# A nanobody against an Actinomycetospora PH domain protein

A tryptophan on a helix near the C-terminus was the landmark of this site, with small and nonpolar residues around it and acidic ones farther back along the helix. The target was a pleckstrin homology (PH) domain-containing protein from Actinomycetospora, possibly a single domain of it, and the binder was a 113-residue nanobody. All structures and changes in binding described here were computed, and none was measured.

Target sequence: MSLQGRIAESGQLAGPMRPEHRAGSVSHHGPGVQAIRRDILEGEQIYGIFGDRHGPTALIGVTNRRVLFMDAAYDDGRVALTSVPLKQIVSCSYITTVDQPVTEATVVGIKVGRNMFEVSCVSPEEAQDVHGLIMWHLIGL

Starting nanobody: QVQLQESGGGLVQAGGSLRLSCAASGNISSFDDAGWYRQAPGKEREFVAAIFRYGSTFYADSVKGRFTISRDNAKNTVYLQMNSLKPEDTAVYYCASTGEAYWGQGTQVTVSS

Modelled complex:
Amino acid sequence: MSLQGRIAESGQLAGPMRPEHRAGSVSHHGPGVQAIRRDILEGEQIYGIFGDRHGPTALIGVTNRRVLFMDAAYDDGRVALTSVPLKQIVSCSYITTVDQPVTEATVVGIKVGRNMFEVSCVSPEEAQDVHGLIMWHLIGL
Amino acid sequence: QVQLQESGGGLVQAGGSLRLSCAASGNISSFDDAGWYRQAPGKEREFVAAIFRYGSTFYADSVKGRFTISRDNAKNTVYLQMNSLKPEDTAVYYCASTGEAYWGQGTQVTVSS
Repeated sequence: MSLQGRIAESGQLAGPMRPEHRAGSVSHHGPGVQAIRRDILEGEQIYGIFGDRHGPTALIGVTNRRVLFMDAAYDDGRVALTSVPLKQIVSCSYITTVDQPVTEATVVGIKVGRNMFEVSCVSPEEAQDVHGLIMWHLIGL
Repeated sequence: QVQLQESGGGLVQAGGSLRLSCAASGNISSFDDAGWYRQAPGKEREFVAAIFRYGSTFYADSVKGRFTISRDNAKNTVYLQMNSLKPEDTAVYYCASTGEAYWGQGTQVTVSS
């Protein structure tokens, strides 16, 4: 399991769905996952690294202090790791199309200042975990 | 008018166990995401555990393996089973819910040894 290749693609699905795309965790060995893990501070707890490595958006690490966006498509030749302290997050949104209910959303939007960071999750359940972790920490601060 | 009521705190010896309860009452339809924070004297409030509406659970590293969070949706109640308690677990434990973003008065847990 890894985030290897152009968008840190991990292994393959076994049967209908790949297990490593679920339950708040993604591939261990992708460069995006490793970049996030390497940036974690002493005493900082990471709750998970989320996101669909096949999607158009970045991976997100969620910790007890911040979110980290690993944006593999910052531009054609560059990658960005962006840290956003939890206190700087303005809102967290479920994003879906007009023909799909909010409960089926797989995209989470995180607003910081004027910017919206979007994370394409592998399932509605993952999107709900990301949203919940962020909101839980926002109301707890 | 919604209340979160913590209960189950008390004095316990190191190595012992307690179960905390957080019940929602008043004009509430259900818990969505719920969990526990704690605050020891002179320290900042610390995340302990959360349980989300679809059953995912998350724990602080300091309690993982010792504490278990669960819920009973029929009773609108969330539980925190605390095993292998240590003096470092001494704190006031607060329940919170994203649907009812309130901190109650908390319940004191004191672990002696």

Numbering runs sequentially along each chain and follows no antibody scheme.

In the starting model, the tryptophan, target W136, was enclosed by binder Y37, F47, A50, A96 and T98, with Y37 also hydrogen bonding to it. The binder's CDR2 lay along target Q128, D129, G132 and L133, while binder Y59 and D61 hydrogen bonded to target Q45. Each variant was built on the best design so far, called the template, and compared with it.

## CDR2 along the helix

T57K left predicted binding about the same. Neither the threonine nor the lysine at this CDR2 position made a steady contact with the target, so the new charge had no evident partner. Binder Y37 lost its packing against target G140, at no apparent cost. The starting design remained the template.

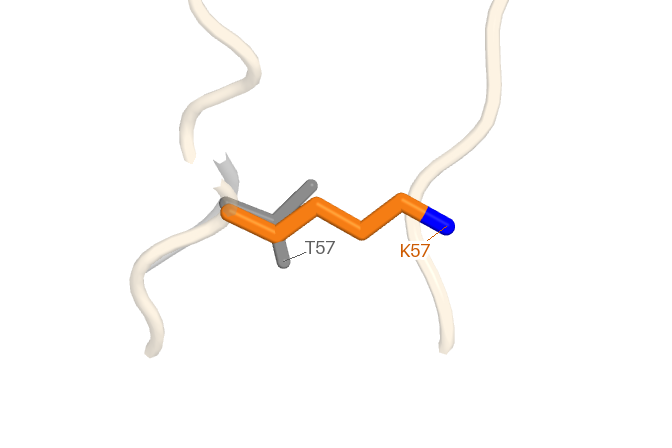
Binder change T57K, with no target residue near enough to draw; in the close-ups, old side chains are gray, new ones orange and target residues blue. Throughout, dashed lines are the polar contacts of just the one model drawn; only those that persist from model to model count as bonds in the text.

The pair S56L/S97D was predicted to weaken binding and was dropped. Binder S56 had hydrogen bonded to target D129, which a leucine side chain cannot do. S97, in CDR3, had only grazed target W136 and I139, and aspartate would bring charge near those nonpolar groups. The variant could not be placed reliably on the target, and either change may have been responsible.

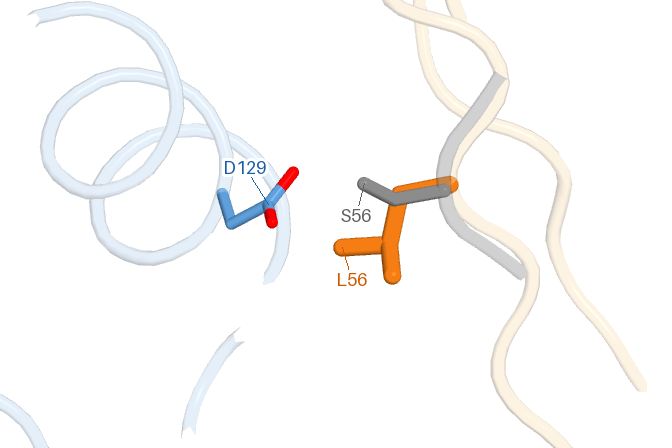
S56L beside target D129, with the variant laid onto the template's pose.

With F52S, predicted affinity fell. The binder's phenylalanine had covered target D129, G132 and L133. Glycine leaves a flat patch on a helix that suits an aromatic ring, and serine was probably too small and polar to cover it. No dependable binding mode emerged, and F52 stayed.

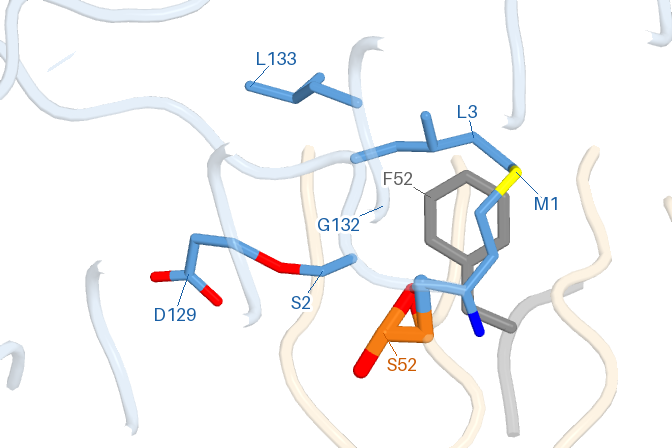
F52S with target D129, G132 and L133, and the N-terminal M1, S2 and L3.

## CDR1 beside the tryptophan

A34Y made no clear difference to the calculation. The alanine, in the binder's CDR1, had only brushed target W136, and the much larger tyrosine did the same. The position apparently had room for bulk, but the ring found no useful packing and was not kept.

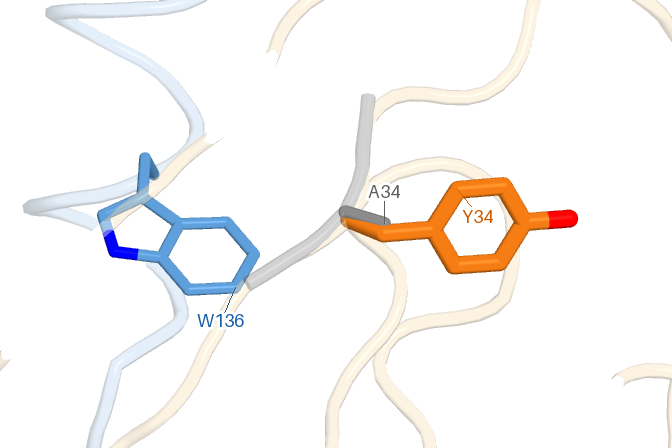
A34Y near target W136, with the template laid onto the variant's pose.

A34P was disfavored by the calculation. The model gave no trustworthy placement, and the alanine's faint contact with target W136 seemed too little to explain that. Since tyrosine had been tolerated, the likelier cause was the backbone, which proline restricts and deprives of an amide hydrogen.

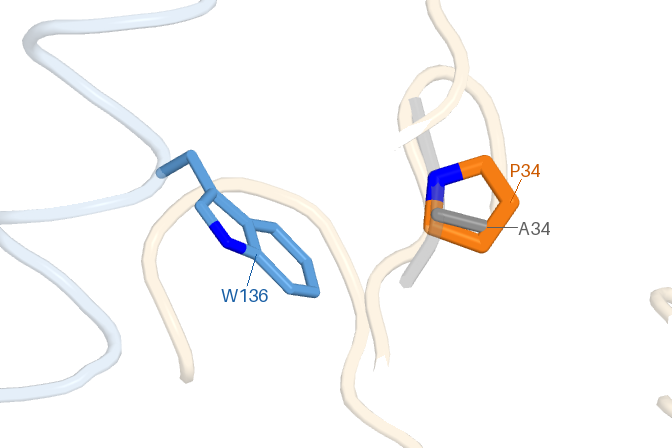
A34P near target W136, with the variant overlaid on the template's pose.

One residue along, G35Y was predicted to bind worse. Binder G35 had been just within reach of target W136, and the tyrosine variant had no well-defined pose. Glycine may have been valuable for the space it left, which a phenol ring would fill at the expense of the target helix.

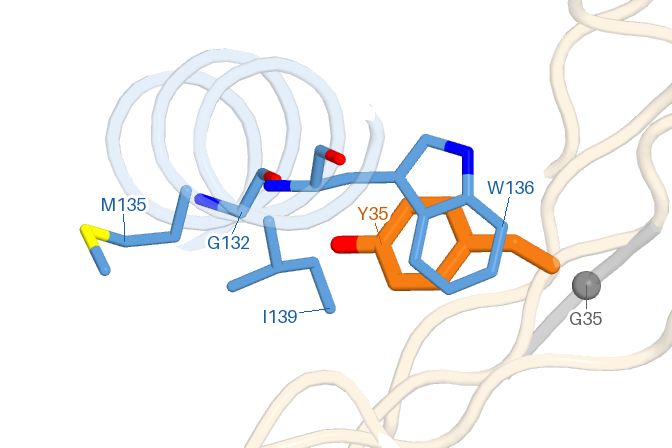
G35Y laid onto the template's pose, with target G132, M135, W136 and I139.

## The far end of CDR2

Y59P made the nanobody less likely to bind, by the model. Binder Y59 had hydrogen bonded to target Q45 through its backbone. The variant's position was too uncertain to show what became of that bond, but proline may have distorted the strand that also carries binder F58 and leads to D61. The template was unchanged.

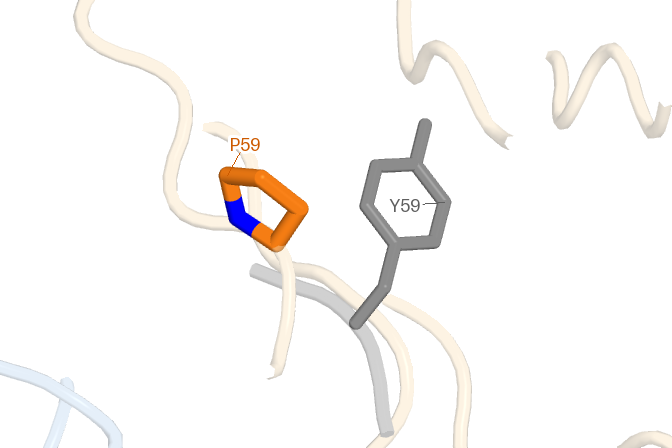
Y59P, with no target residue close enough to be drawn.

Predicted affinity also fell for Y59R/A101V. Arginine could in principle have kept the backbone bond to target Q45, and binder A101, in CDR3, had made no steady contact. The new complex was not modelled with confidence. The old contacts did not explain the loss, and the two changes could not be separated.

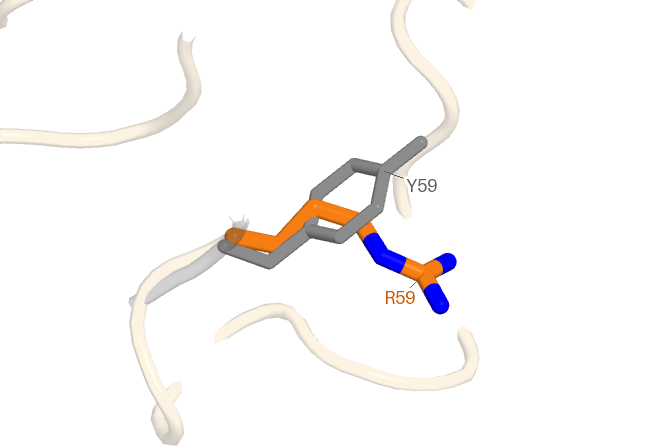
Y59R on the template's pose, with no target residue in drawing range.

## The framework face and its bordering loops

G35V was predicted to weaken binding. Valine is far smaller than tyrosine, yet it too gave no reliable pose when it replaced the binder glycine next to target W136. This suggested that even a compact, branched side chain was too much here, whether it crowded the target or the nanobody's own residues.

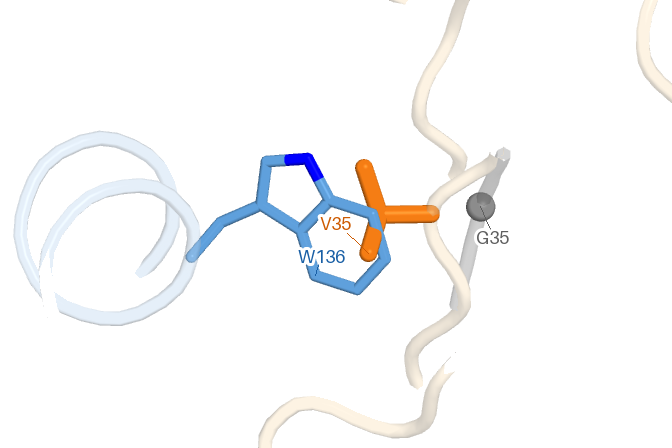
G35V next to target W136, with the variant placed on the template's pose.

The calculation disfavored F58K. Binder F58 had packed against target D129 and L133. A lysine might have paired with the aspartate, but no convincing complex was found. The broad nonpolar cover that the ring gave L133 was probably worth more than a possible charge pair, and F58 was retained.

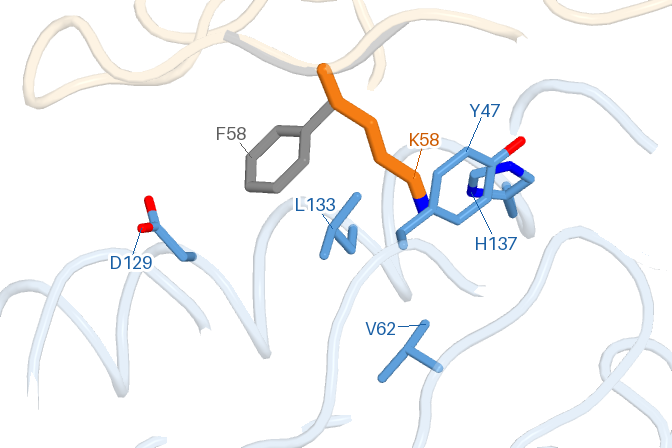
F58K laid onto the template's pose, with target Y47, V62, D129, L133 and H137.

G99P was predicted to strengthen binding by a large margin. The glycine, in the binder's CDR3, had made no steady contact, and the proline only skimmed target M135. Elsewhere, binder W103 gained packing against target I139. So small a direct contact was unlikely to account for the gain. More plausibly, proline stiffened the short loop in a shape that fitted the nonpolar end of the helix. This variant became the template.

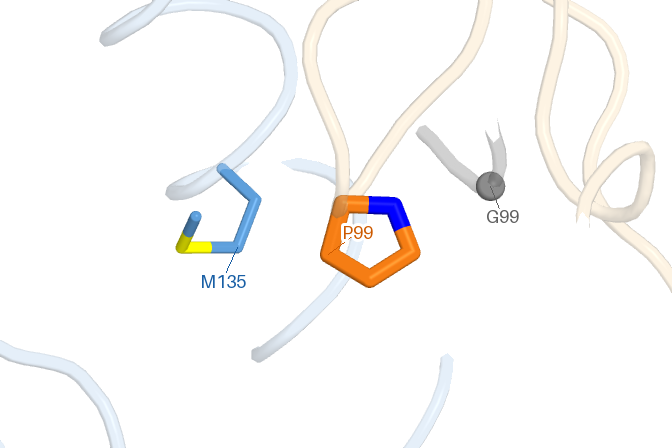
G99P near target M135, with the previous template laid onto the new pose.

On that template, G35W sharply lowered predicted affinity. The largest side chain replaced a binder glycine that had lain lightly against target W136, and the model could not settle on a complex. Together with valine and tyrosine, this pointed to a position with no room to spare.

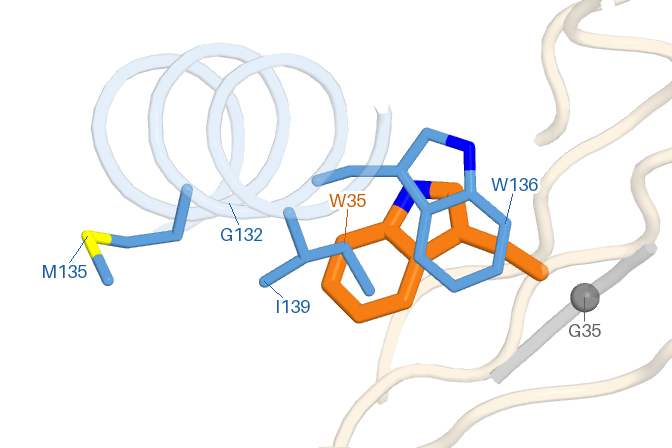
G35W overlaid on the template's pose, with target G132, M135, W136 and I139.

A96V was predicted to bind worse. Like the alanine, the valine at the base of the binder's CDR3 packed on target W136, but binder W103 no longer packed on target I139. The added methyl groups may have nudged the surfaces apart in a pocket that was already full. A96 stayed.

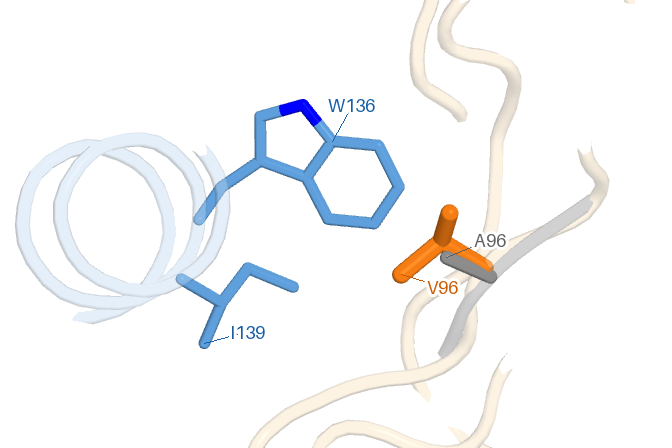
A96V with target W136 and I139, the template laid onto the variant's pose.

## The edges of the site

Y54D was strongly disfavored by the calculation. Binder Y54, at the tip of CDR2, had packed on target Q128, and the variant had no credible pose. Aspartate removed that packing surface and would have put a negative charge near target E125 and D129, so repulsion was a reasonable explanation.

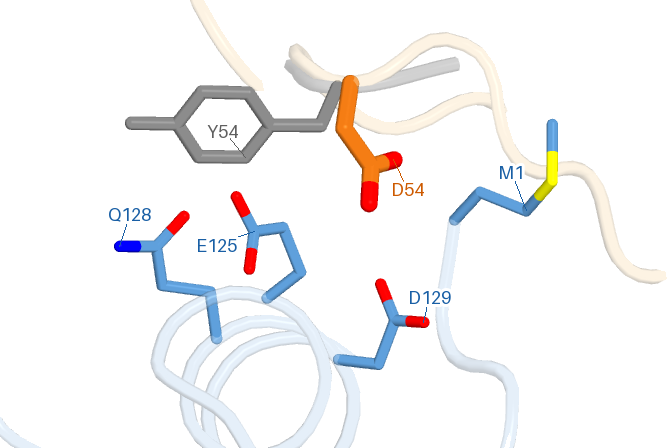
Y54D on the template's pose, with target M1, E125, Q128 and D129.

For Y59T, predicted binding was essentially unchanged. The backbone hydrogen bond to target Q45 disappeared, and the binder's threonine made no steady contact. Neither that bond nor the aromatic ring therefore seemed essential, which fitted the idea that proline had harmed the strand itself. The template kept Y59.

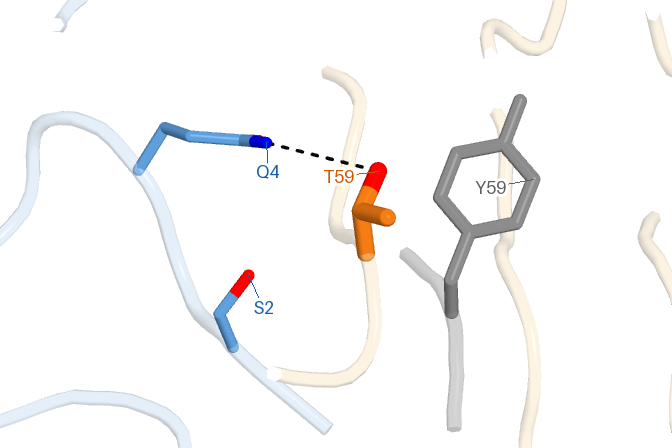
Y59T with target S2 and Q4.

With D33N/Y54R, predicted affinity rose. Binder residue 54 traded its packing on target Q128 for a salt bridge with target E125. In CDR1, binder residue 33 made only glancing contact with target G132, both before and after. Each change made the nanobody less negative opposite an acidic stretch of helix, but this variant could not apportion the gain. Both were carried into the template.

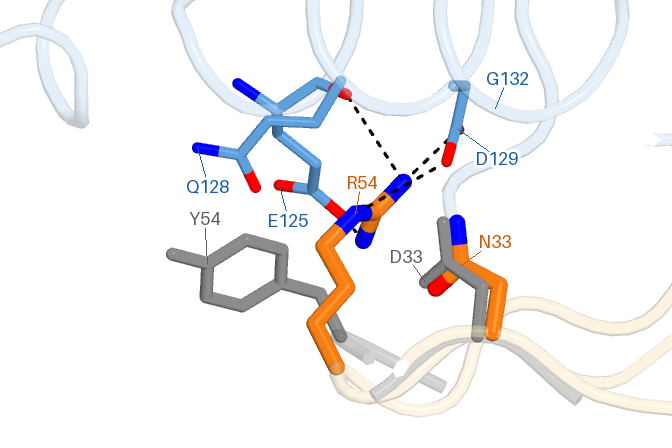
D33N/Y54R with target E125, Q128, D129 and G132.

A34R was favored by the calculation. The arginine, like the alanine, scarcely reached target W136, and the contact changes lay elsewhere. Binder F31 gained packing on target Y94, V102 and T103, while binder F58 lost its packing on target D129. Arginine may have helped reposition CDR1 and bring F31 onto a new patch. Bulk alone seemed an unlikely reason, since tyrosine had been neutral, although on an earlier template. A34R joined the template.

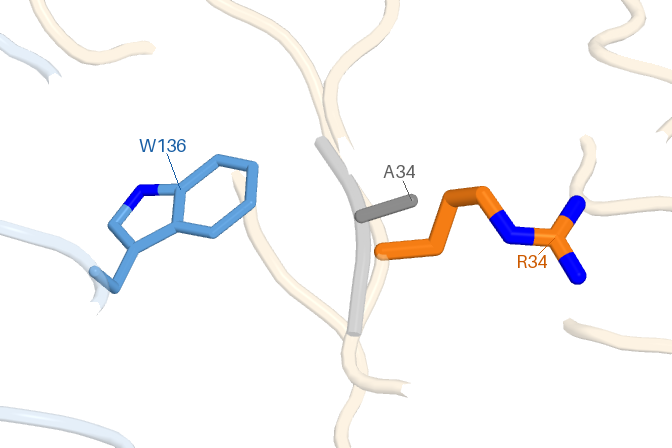
A34R near target W136.

The reversion R54Y neither raised nor lowered predicted affinity appreciably. Binder R54 had packed on target E125 and formed a salt bridge with it, whereas tyrosine packed on both E125 and Q128. The salt bridge was thus replaceable in this setting. That hinted at a role for D33N in the earlier gain, though D33N was never tested alone and A34R had since been added. R54 was kept.

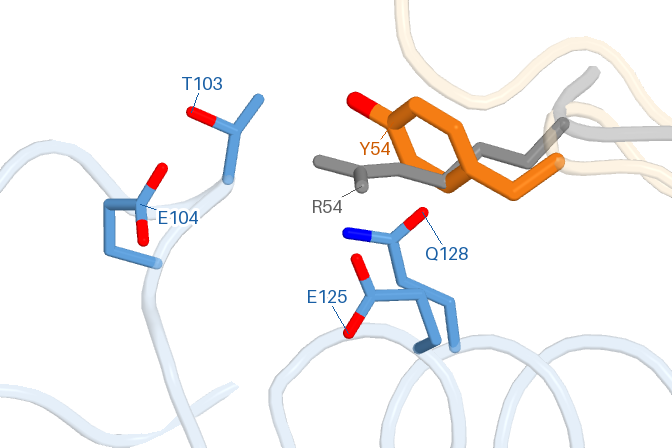
R54Y with target T103, E104, E125 and Q128.

## The whole interface

The best design carried D33N/A34R/Y54R/G99P. It was predicted to bind far better than the starting nanobody, with moderate confidence in the modelled interface.

Final nanobody: QVQLQESGGGLVQAGGSLRLSCAASGNISSFDNRGWYRQAPGKEREFVAAIFRRGSTFYADSVKGRFTISRDNAKNTVYLQMNSLKPEDTAVYYCASTPEAYWGQGTQVTVSS

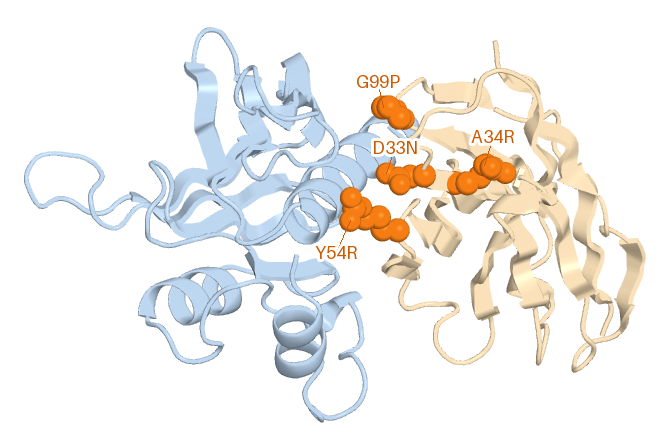
The final complex, with the target in pale blue, the binder in pale orange and the side chains that differ from the start as orange spheres.

The predictions favored a close-fitting pocket for target W136, built from aromatic binder Y37 and F47 and small A50, A96 and T98, with Y37 supplying hydrogen bonds. Next to it, they favored proline at binder position 99, with T98, A101 and W103 gathered on target I139. Binder R45 also hydrogen bonded to the backbone of I139 in the final model. Several of these residues were never varied, so their roles rested on the modelled contacts alone.

Along the helix, the predictions favored aromatic rings at binder 52 and 58 over target L133 and its neighbors, with binder S56 hydrogen bonding to target D129. Binder 54 accepted arginine or tyrosine, both long enough to reach target E125. In CDR1, the favored arrangement had N33 and R34, with F31 resting on target Y94, V102 and T103. At the other edge, binder D61 held target Q45, while positions 57 and 59 each tolerated a substitution.

The calculations argued against added bulk at binder 35 or 96, proline at 34 or 59, replacing the ring at 52 or 58 with a polar side chain, and a negative charge at 54 facing the target's acidic residues.